Residue replacements in a minibinder against SufU

The starting design was a 63-residue minibinder that laid two helices and their connecting loop against the bacterial zinc-dependent sulfurtransferase SufU. All structures and effects of sequence changes described here were computed, not measured.

Target sequence: MSADIYHRRILEEARTATGAGRLDAPDVVVEQDNPLCGDRIRLELALADGRVRELAQTTRGCLLARAAASLLARAAPGRPLSELAELQGRIAAWLAGEGPMPRDVPDLDIFEPARAVKSRHECVLLPFAAVREAARRAGGAGERR

Starting binder sequence: PPRRRRLTREELDEIRERNRDGFEELDRLLGTLDFDDEEAVEAFLAAHDHFYERFYEELAAAQ

Predicted complex (target, then binder):
């Protein structure tokens, strides 16, 4: 019964696909690949005052990657992009048993079974790696203009 | 010499295109899946895992 609940919640989130689509005028567009599992995400952000105003995502990948992209899309609106960029590291530590589960991503606990399967961690992390890259491009350390 | 190399984006795209029908079929099955039908969920997960197992083997063979 517990395993069915986790499978169902992942399937439900993957089908919900929050943020699926494109933005009319994105401020940042990132495409991120995971060559080991073949997952790909296109992430588009509209920003206001360093905060995510709107997020769109197109994810081609396994159920874990698609569910993770949907969770990111639910969590991101209104938040500082710099704060969202730290999620990849915090979630990676949690998956590895080296830190607490981030509480600022609702329903992240659906990935608890994936913690035991190290090869699946990158599927969960892909959308968060994409938002970290988006923050890097938007912040442009050392860039001016 | 490394036993495994990083695939280029173009190589990944080609492999994904060869498997497009499988990706699309899994998307169609998920879109209509009755989550309360345990047999259908199990069949879907088995099909999903079978497809990705073959896809991962294809990726590994290209590296």
């Amino acid at each position: 019964m517990s395993a069915d609940i986790y499978h169902r919640r992942i399937l439900e989130e993957a089908r919900t696909a929050t943020g699926a689509g494109r933005l009319d005028a994105p401020d940042v567009v990132v495409e991120q690949d995971n060559p080991l599992c073949g997952d790909r995400i296109r992430l588009e952000l509209a920003l206001a005052d360093g905060r995510v105003r709107e997020l769109a995502q197109t994810t081609r990948g396994c159920l874990l990657a698609r569910a993770a992209a949907s969770l990111l899309a639910r969590a991101a609106p209104g938040r500082p992009l710099s704060e969202l960029a730290e999620l990849q590291g915090r979630i990676a530590a949690w998956l590895a048993g080296e830190g607490p589960m981030p509480r600022d991503v609702p329903d992240l606990d659906i990935f608890e079974p994936a913690r035991a399967v190290k090869s699946r961690h990158e599927c969960v992390l892909l959308p968060f790696a994409a938002v970290r890259e988006a923050a890097r491009r938007a912040g442009g350390a050392g860039e001016r203009r | 010499p490394p036993r495994r190399r990083r695939l280029t984006r173009e190589e990944l795209d080609e492999i994904r295109e060869r498997n497009r029908d499988g990706f699309e079929e899994l998307d169609r099955l998920l879109g209509t899946l009755d989550f309360d039908d345990e047999e259908a969920v199990e069949a879907f997960l088995a099909a999903h895992d079978h497809f990705y197992e073959r896809f991962y083997e294809e990726l590994a063979a290209a590296q």

The binder's first helix ran from target Glu31, Asp33 and Arg40 to a helical patch around target Leu11, Ala14 and Arg15. Its loop lay beside target Arg8, and its second helix returned past target Leu63, Cys62 and Cys37. Each step was made on the best design so far, called the parent.

Step 1. The mutant with Arg16 to Glu and Leu45 to Ser was predicted to bind less avidly than the parent. Glu16 formed salt bridges with target Arg40 and Arg60 but gave up arginine's hydrogen bond to the target Gly38 backbone. Ser45 lost leucine's packing against target His7. Better charge pairing apparently did not cover these losses, and the parent stayed.

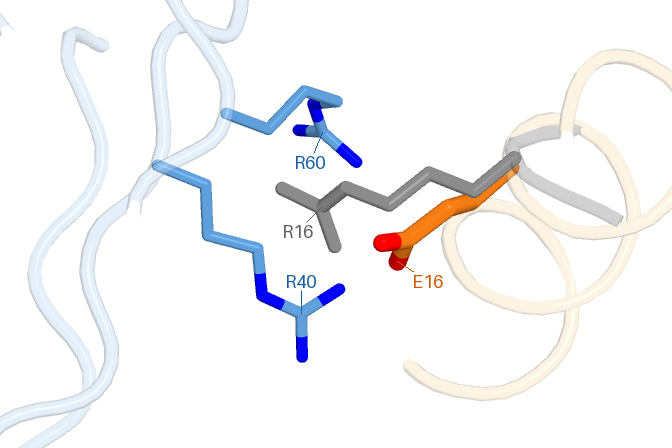
Arg16 to Glu beside target Arg40 and Arg60, with the old side chain gray, the new one orange and target residues blue. The close-ups each come from a single predicted structure, whose polar contacts are dashed; the text goes by what most predictions agree on, which may be fewer bonds.

Step 2. Put simply, Arg9 to His with Leu29 to Met left predicted binding about as tight as before. His9 traded salt bridges with target Glu31 and Asp33 for hydrogen bonds to target Asp33 and Arg40, plausibly an even exchange. Neither residue at binder position 29 had a lasting target contact. The pair was not kept.

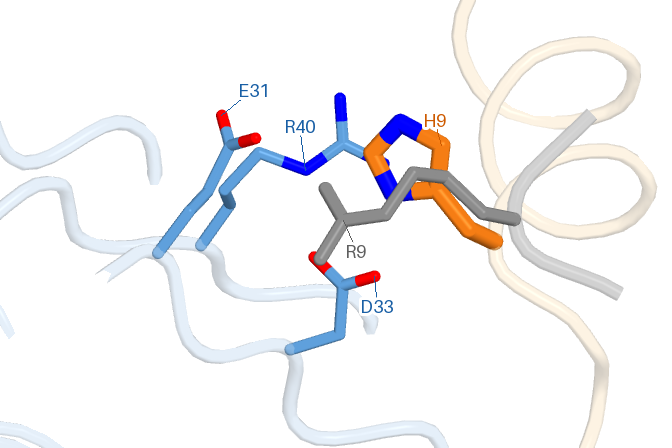
Arg9 to His with target Glu31, Asp33 and Arg40.

Step 3. With Leu30 to Val and Glu38 to Gln included, the binder was expected to underperform the parent. Leu30 had rested against target Leu11, Ala14 and Arg15, whereas the shorter valine only grazed the patch. Binder position 38 stayed clear of the target, so lost reach at position 30 seemed the likelier cause. Both were dropped.

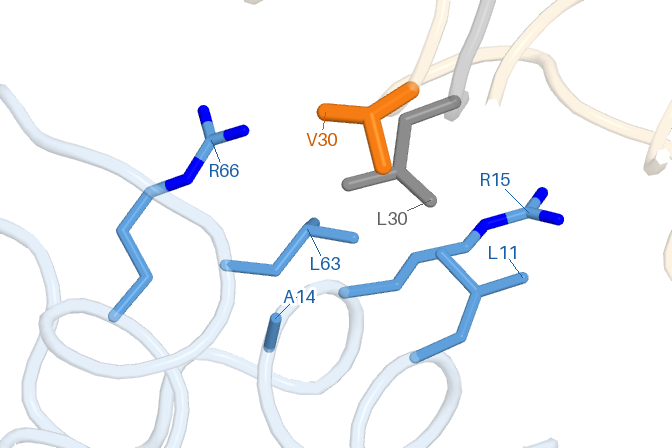
Leu30 to Val among target Leu11, Ala14, Arg15, Leu63 and Arg66.

Step 4. Summary for Arg6 to Lys with Leu12 to Ala: a predicted setback. Leu12, in the first helix, had covered target Asp33 and Pro35, which alanine no longer reached. Lys6 also lost arginine's faint touch on target Pro35. Uncovering that proline may have been the cost, and the parent stood.

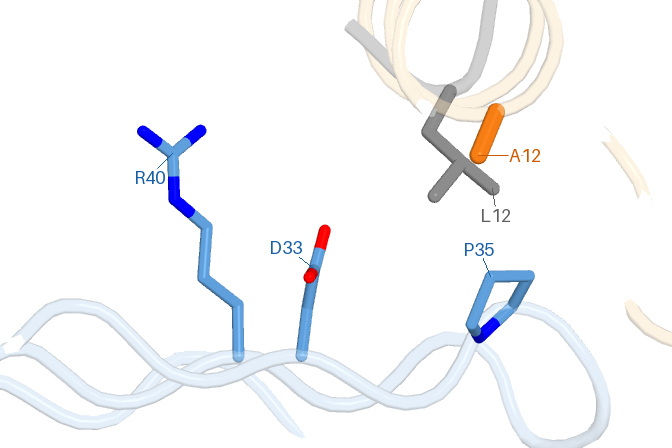
Leu12 to Ala near target Asp33, Pro35 and Arg40.

Step 5. The mutant with Arg6 to Ile and Tyr56 to Arg was predicted to bind more avidly than the parent. Ile6, ahead of the first helix, settled against target Pro35, a nonpolar ring that arginine had only brushed. Arg56 kept tyrosine's contact with target Cys37, despite lying near the positive target Arg120. The new packing offered the simpler explanation, though neither replacement was tested alone. Both were carried forward.

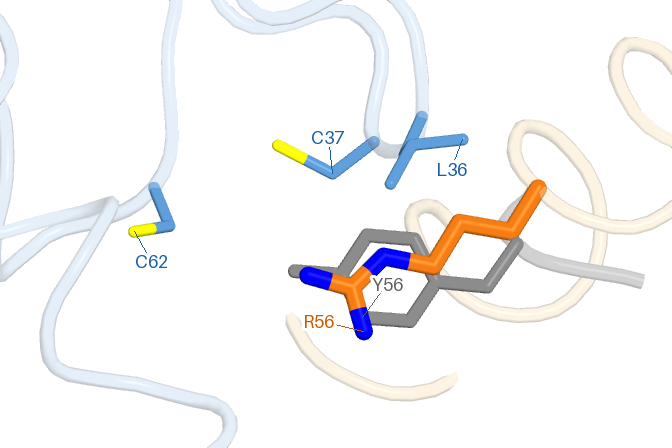
Tyr56 to Arg beside target Leu36, Cys37 and Cys62.

Step 6. Put simply, Leu30 to Lys with Tyr52 to Gln made the modelled binder stick far less tightly. Lys30 touched target Leu11 but brought a positive charge close to target Arg66. Gln52 still met target Cys62, yet lost tyrosine's hydrogen bonds to the backbone of target Gly61 and Cys62. Either could have hurt, and both were discarded.

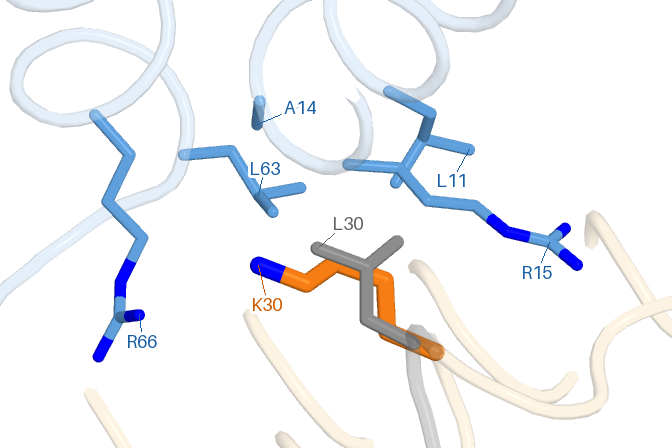
Leu30 to Lys among target Leu11, Ala14, Arg15, Leu63 and Arg66.

Step 7. As long as Phe35 to Ala and Asp36 to Ser were both included, the binder was expected to track the parent closely. The loop lost its ring against target Arg8, Leu11, Glu12 and Arg15, and its salt bridge to target Arg8. In possible compensation, the Ala35 backbone hydrogen-bonded to that arginine, while binder Leu30 and Leu33 gained packing on target Leu63 and Leu11, respectively. The parent was retained.

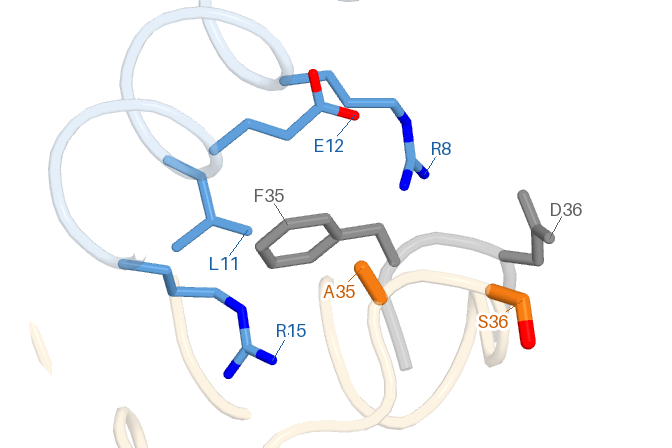
Phe35 to Ala and Asp36 to Ser with target Arg8, Leu11, Glu12 and Arg15.

Step 8. Summary for Phe35 to Ile with Arg56 to Ile: a computed setback. Ile35 kept most of the ring's partners but missed target Leu11. Ile56 still lay against target Cys37, without a like charge near target Arg120. These modest changes did not clearly explain the result, given that alanine had been tolerated at binder position 35. Neither was kept.

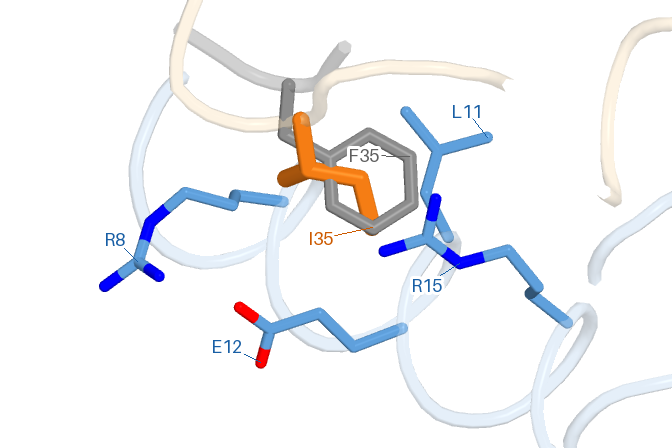
Phe35 to Ile with target Arg8, Leu11, Glu12 and Arg15.

Step 9. The mutant with Phe23 to Trp and Leu59 to Phe was predicted to bind less avidly than the parent. Trp23 newly reached target Arg60 and Gly61, and Phe59 met target Pro35 and Gly38 instead of Cys37. Meanwhile, binder His48 and Tyr52 lost their hydrogen bonds to the target backbone from Gly61 to Leu63. The added bulk may have displaced the second helix, and the pair was dropped.

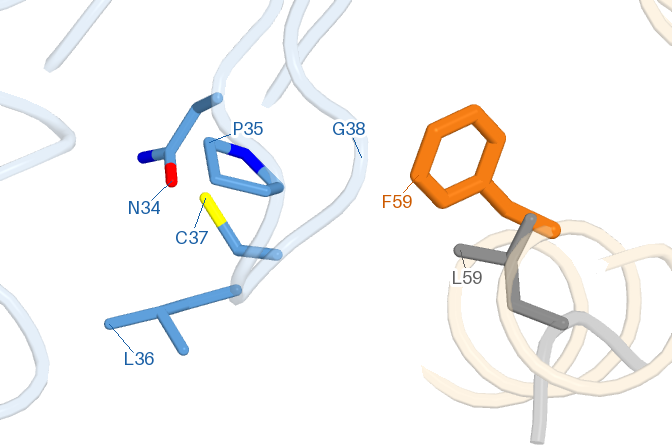
Leu59 to Phe along target Asn34, Pro35, Leu36, Cys37 and Gly38.

Step 10. Put simply, Leu30 to Phe with Gly31 to Ala made the modelled binder stick more tightly. Phe30 kept the contacts with target Ala14 and Arg15 and extended to target Leu11 and Leu63, apparently filling the nonpolar patch better. Ala31, like glycine, only skimmed target Arg15, although it may have steadied the first helix. Both entered the new parent.

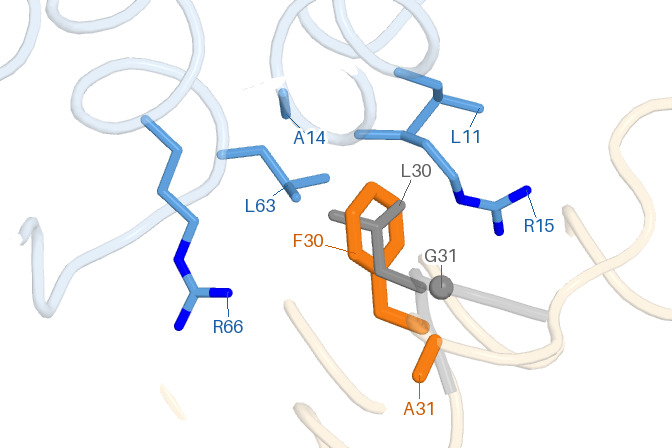
Leu30 to Phe and Gly31 to Ala among target Leu11, Ala14, Arg15, Leu63 and Arg66.

Step 11. With Arg16 to Leu and Phe35 to Leu included, the binder was expected to fall short of the parent. Leu16 leaned on target Arg60 but could not hydrogen-bond to the target Gly38 backbone, and binder Arg9 lost its bond to the target Glu31 backbone. Leu35 kept the ring's partners. As in step 1, the missing backbone bonding was a plausible cause. The parent stayed.

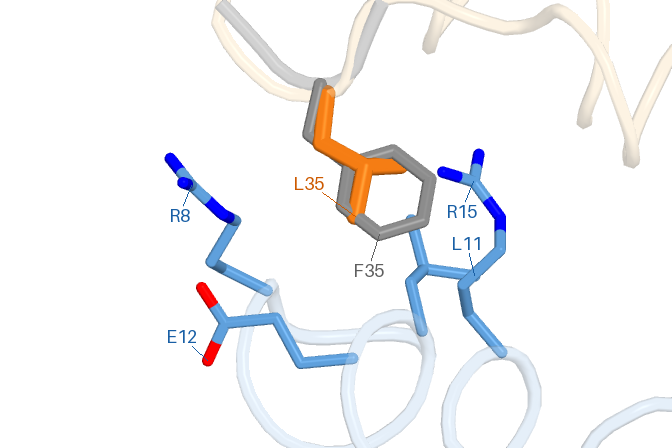
Phe35 to Leu with target Arg8, Leu11, Glu12 and Arg15.

Step 12. Summary for Leu12 to Ile with Asp49 to Asn: a neutral change in predicted binding. Packing by binder residue 12 shifted from target Asp33 to Pro35, perhaps a fair trade. Asn49, like aspartate, made only glancing contact near the target's amino terminus. Neither was adopted.

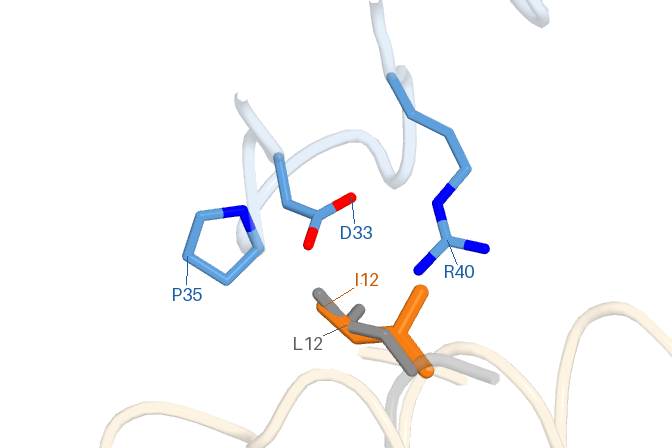
Leu12 to Ile near target Asp33, Pro35 and Arg40.

Step 13. The mutant with Phe35 to Lys and Arg56 to Thr was predicted to bind far less avidly than the parent. Lys35 gained a salt bridge with target Glu12 but surrendered the ring's packing on target Arg8, Leu11 and Arg15. Thr56 stayed on target Cys37, while binder Leu45 and His48 left target Tyr6 and binder Tyr52 stopped packing on target Gly61. This suggested a less well seated second helix. Both were discarded.

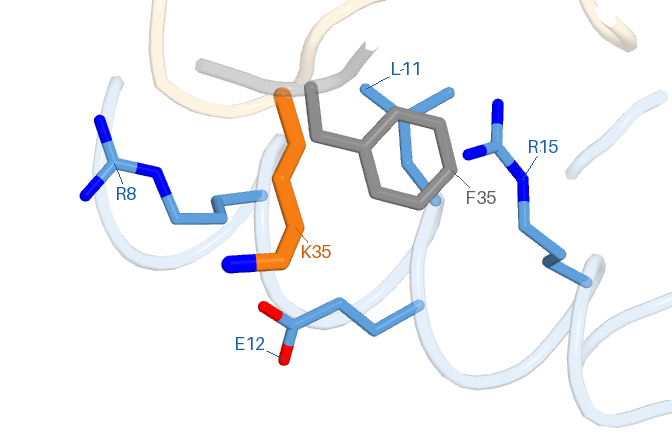
Phe35 to Lys with target Arg8, Leu11, Glu12 and Arg15.

Step 14. Put simply, Arg9 to Gln with Val41 to Ile loosened predicted binding. Gln9 hydrogen-bonded to target Asp33 but lost arginine's salt bridges and its hold on target Glu31. Unlike histidine earlier, it gained nothing with target Arg40. Closer packing of binder Ile41 against target Leu11 apparently did not compensate, and the parent stood.

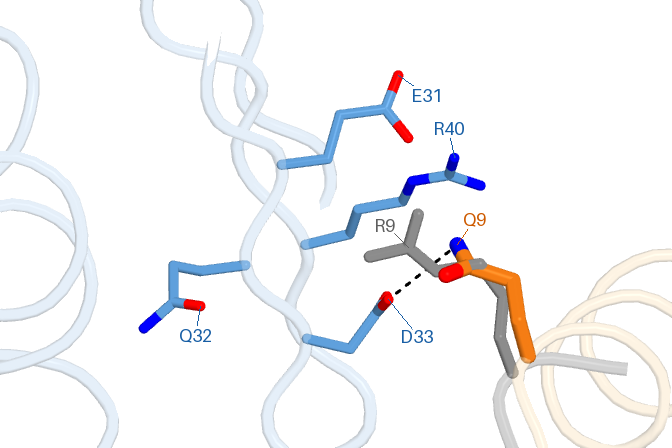
Arg9 to Gln with target Glu31, Gln32, Asp33 and Arg40.

Step 15. With Leu12 to Ile and Phe35 to Leu both present, the binder was expected to underperform the parent. Ile12 again moved from target Asp33 to Pro35, Leu35 missed target Arg8, and binder Arg9 and Tyr52 lost bonds to the backbone of target Glu31 and Cys62, respectively. Since Ile12 had been tolerated in step 12, suspicion fell on Leu35, without proof. Neither was kept.

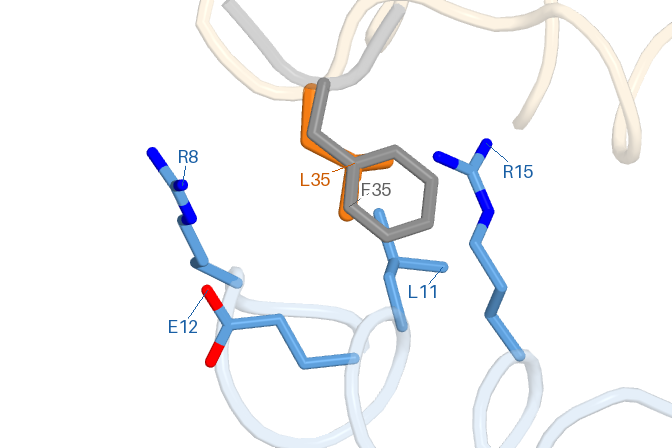
Phe35 to Leu beside target Arg8, Leu11, Glu12 and Arg15.

Step 16. Summary for Leu7 to Gln with Asp36 to Pro: a predicted setback. Gln7 lost a light contact with target Pro35, and binder Pro36 lost the salt bridge to target Arg8. That bridge had been dispensable in step 7, so proline's constraint on the loop or the change at binder position 7 may have mattered more. The parent remained.

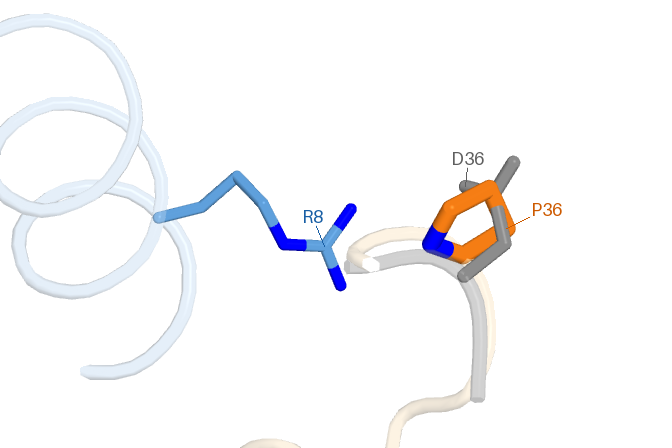
Asp36 to Pro beside target Arg8.

The best design came from step 10 and carried Arg6 to Ile, Leu30 to Phe, Gly31 to Ala and Tyr56 to Arg. It was predicted to bind far better than the starting design, with a confidently modelled interface.

Final binder sequence: PPRRRILTREELDEIRERNRDGFEELDRLFATLDFDDEEAVEAFLAAHDHFYERFREELAAAQ

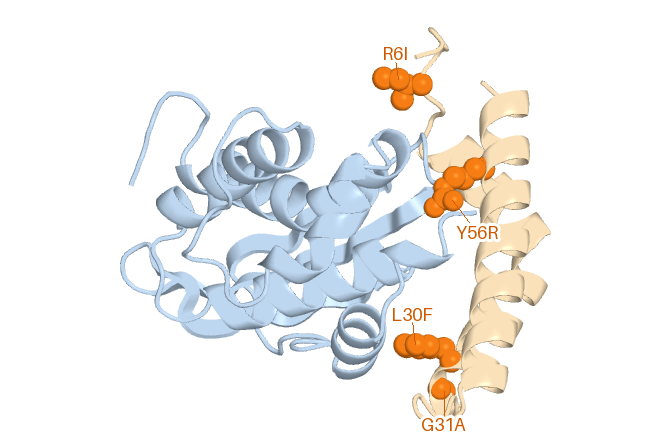
The final complex, with the target pale blue, the binder pale orange and side chains that differ from the start as orange spheres.

The predictions favored nonpolar cover at both ends of the site, although paired replacements left individual credit uncertain. Binder position 30 did best with a large aromatic side chain against target Leu11, Ala14, Arg15 and Leu63, accompanied by binder Ala31. Binder positions 6 and 12 suited branched nonpolar residues near target Pro35 and Asp33. Between these patches, the favored designs kept binder Arg9 on target Glu31 and Asp33, with histidine a tolerated alternative, and binder Arg16, His48 and Tyr52 hydrogen-bonded to the target backbone. The best design also held binder Phe35 over target Leu11 and binder Arg56 on target Cys37. Salt bridges from binder Asp13 and Asp27 to target Arg40 and Arg66 remained but were never tested.

The predictions disfavored binders with valine or lysine at position 30, alanine at 12, glutamine at 9 or 52, proline at 36, or extra bulk at 23 and 59 together. Isoleucine, leucine and lysine at binder position 35 appeared only in poorer designs, though alanine with Ser36 was tolerated. New salt bridges did not rescue predicted binding when packing or bonds to the target backbone were lost alongside them.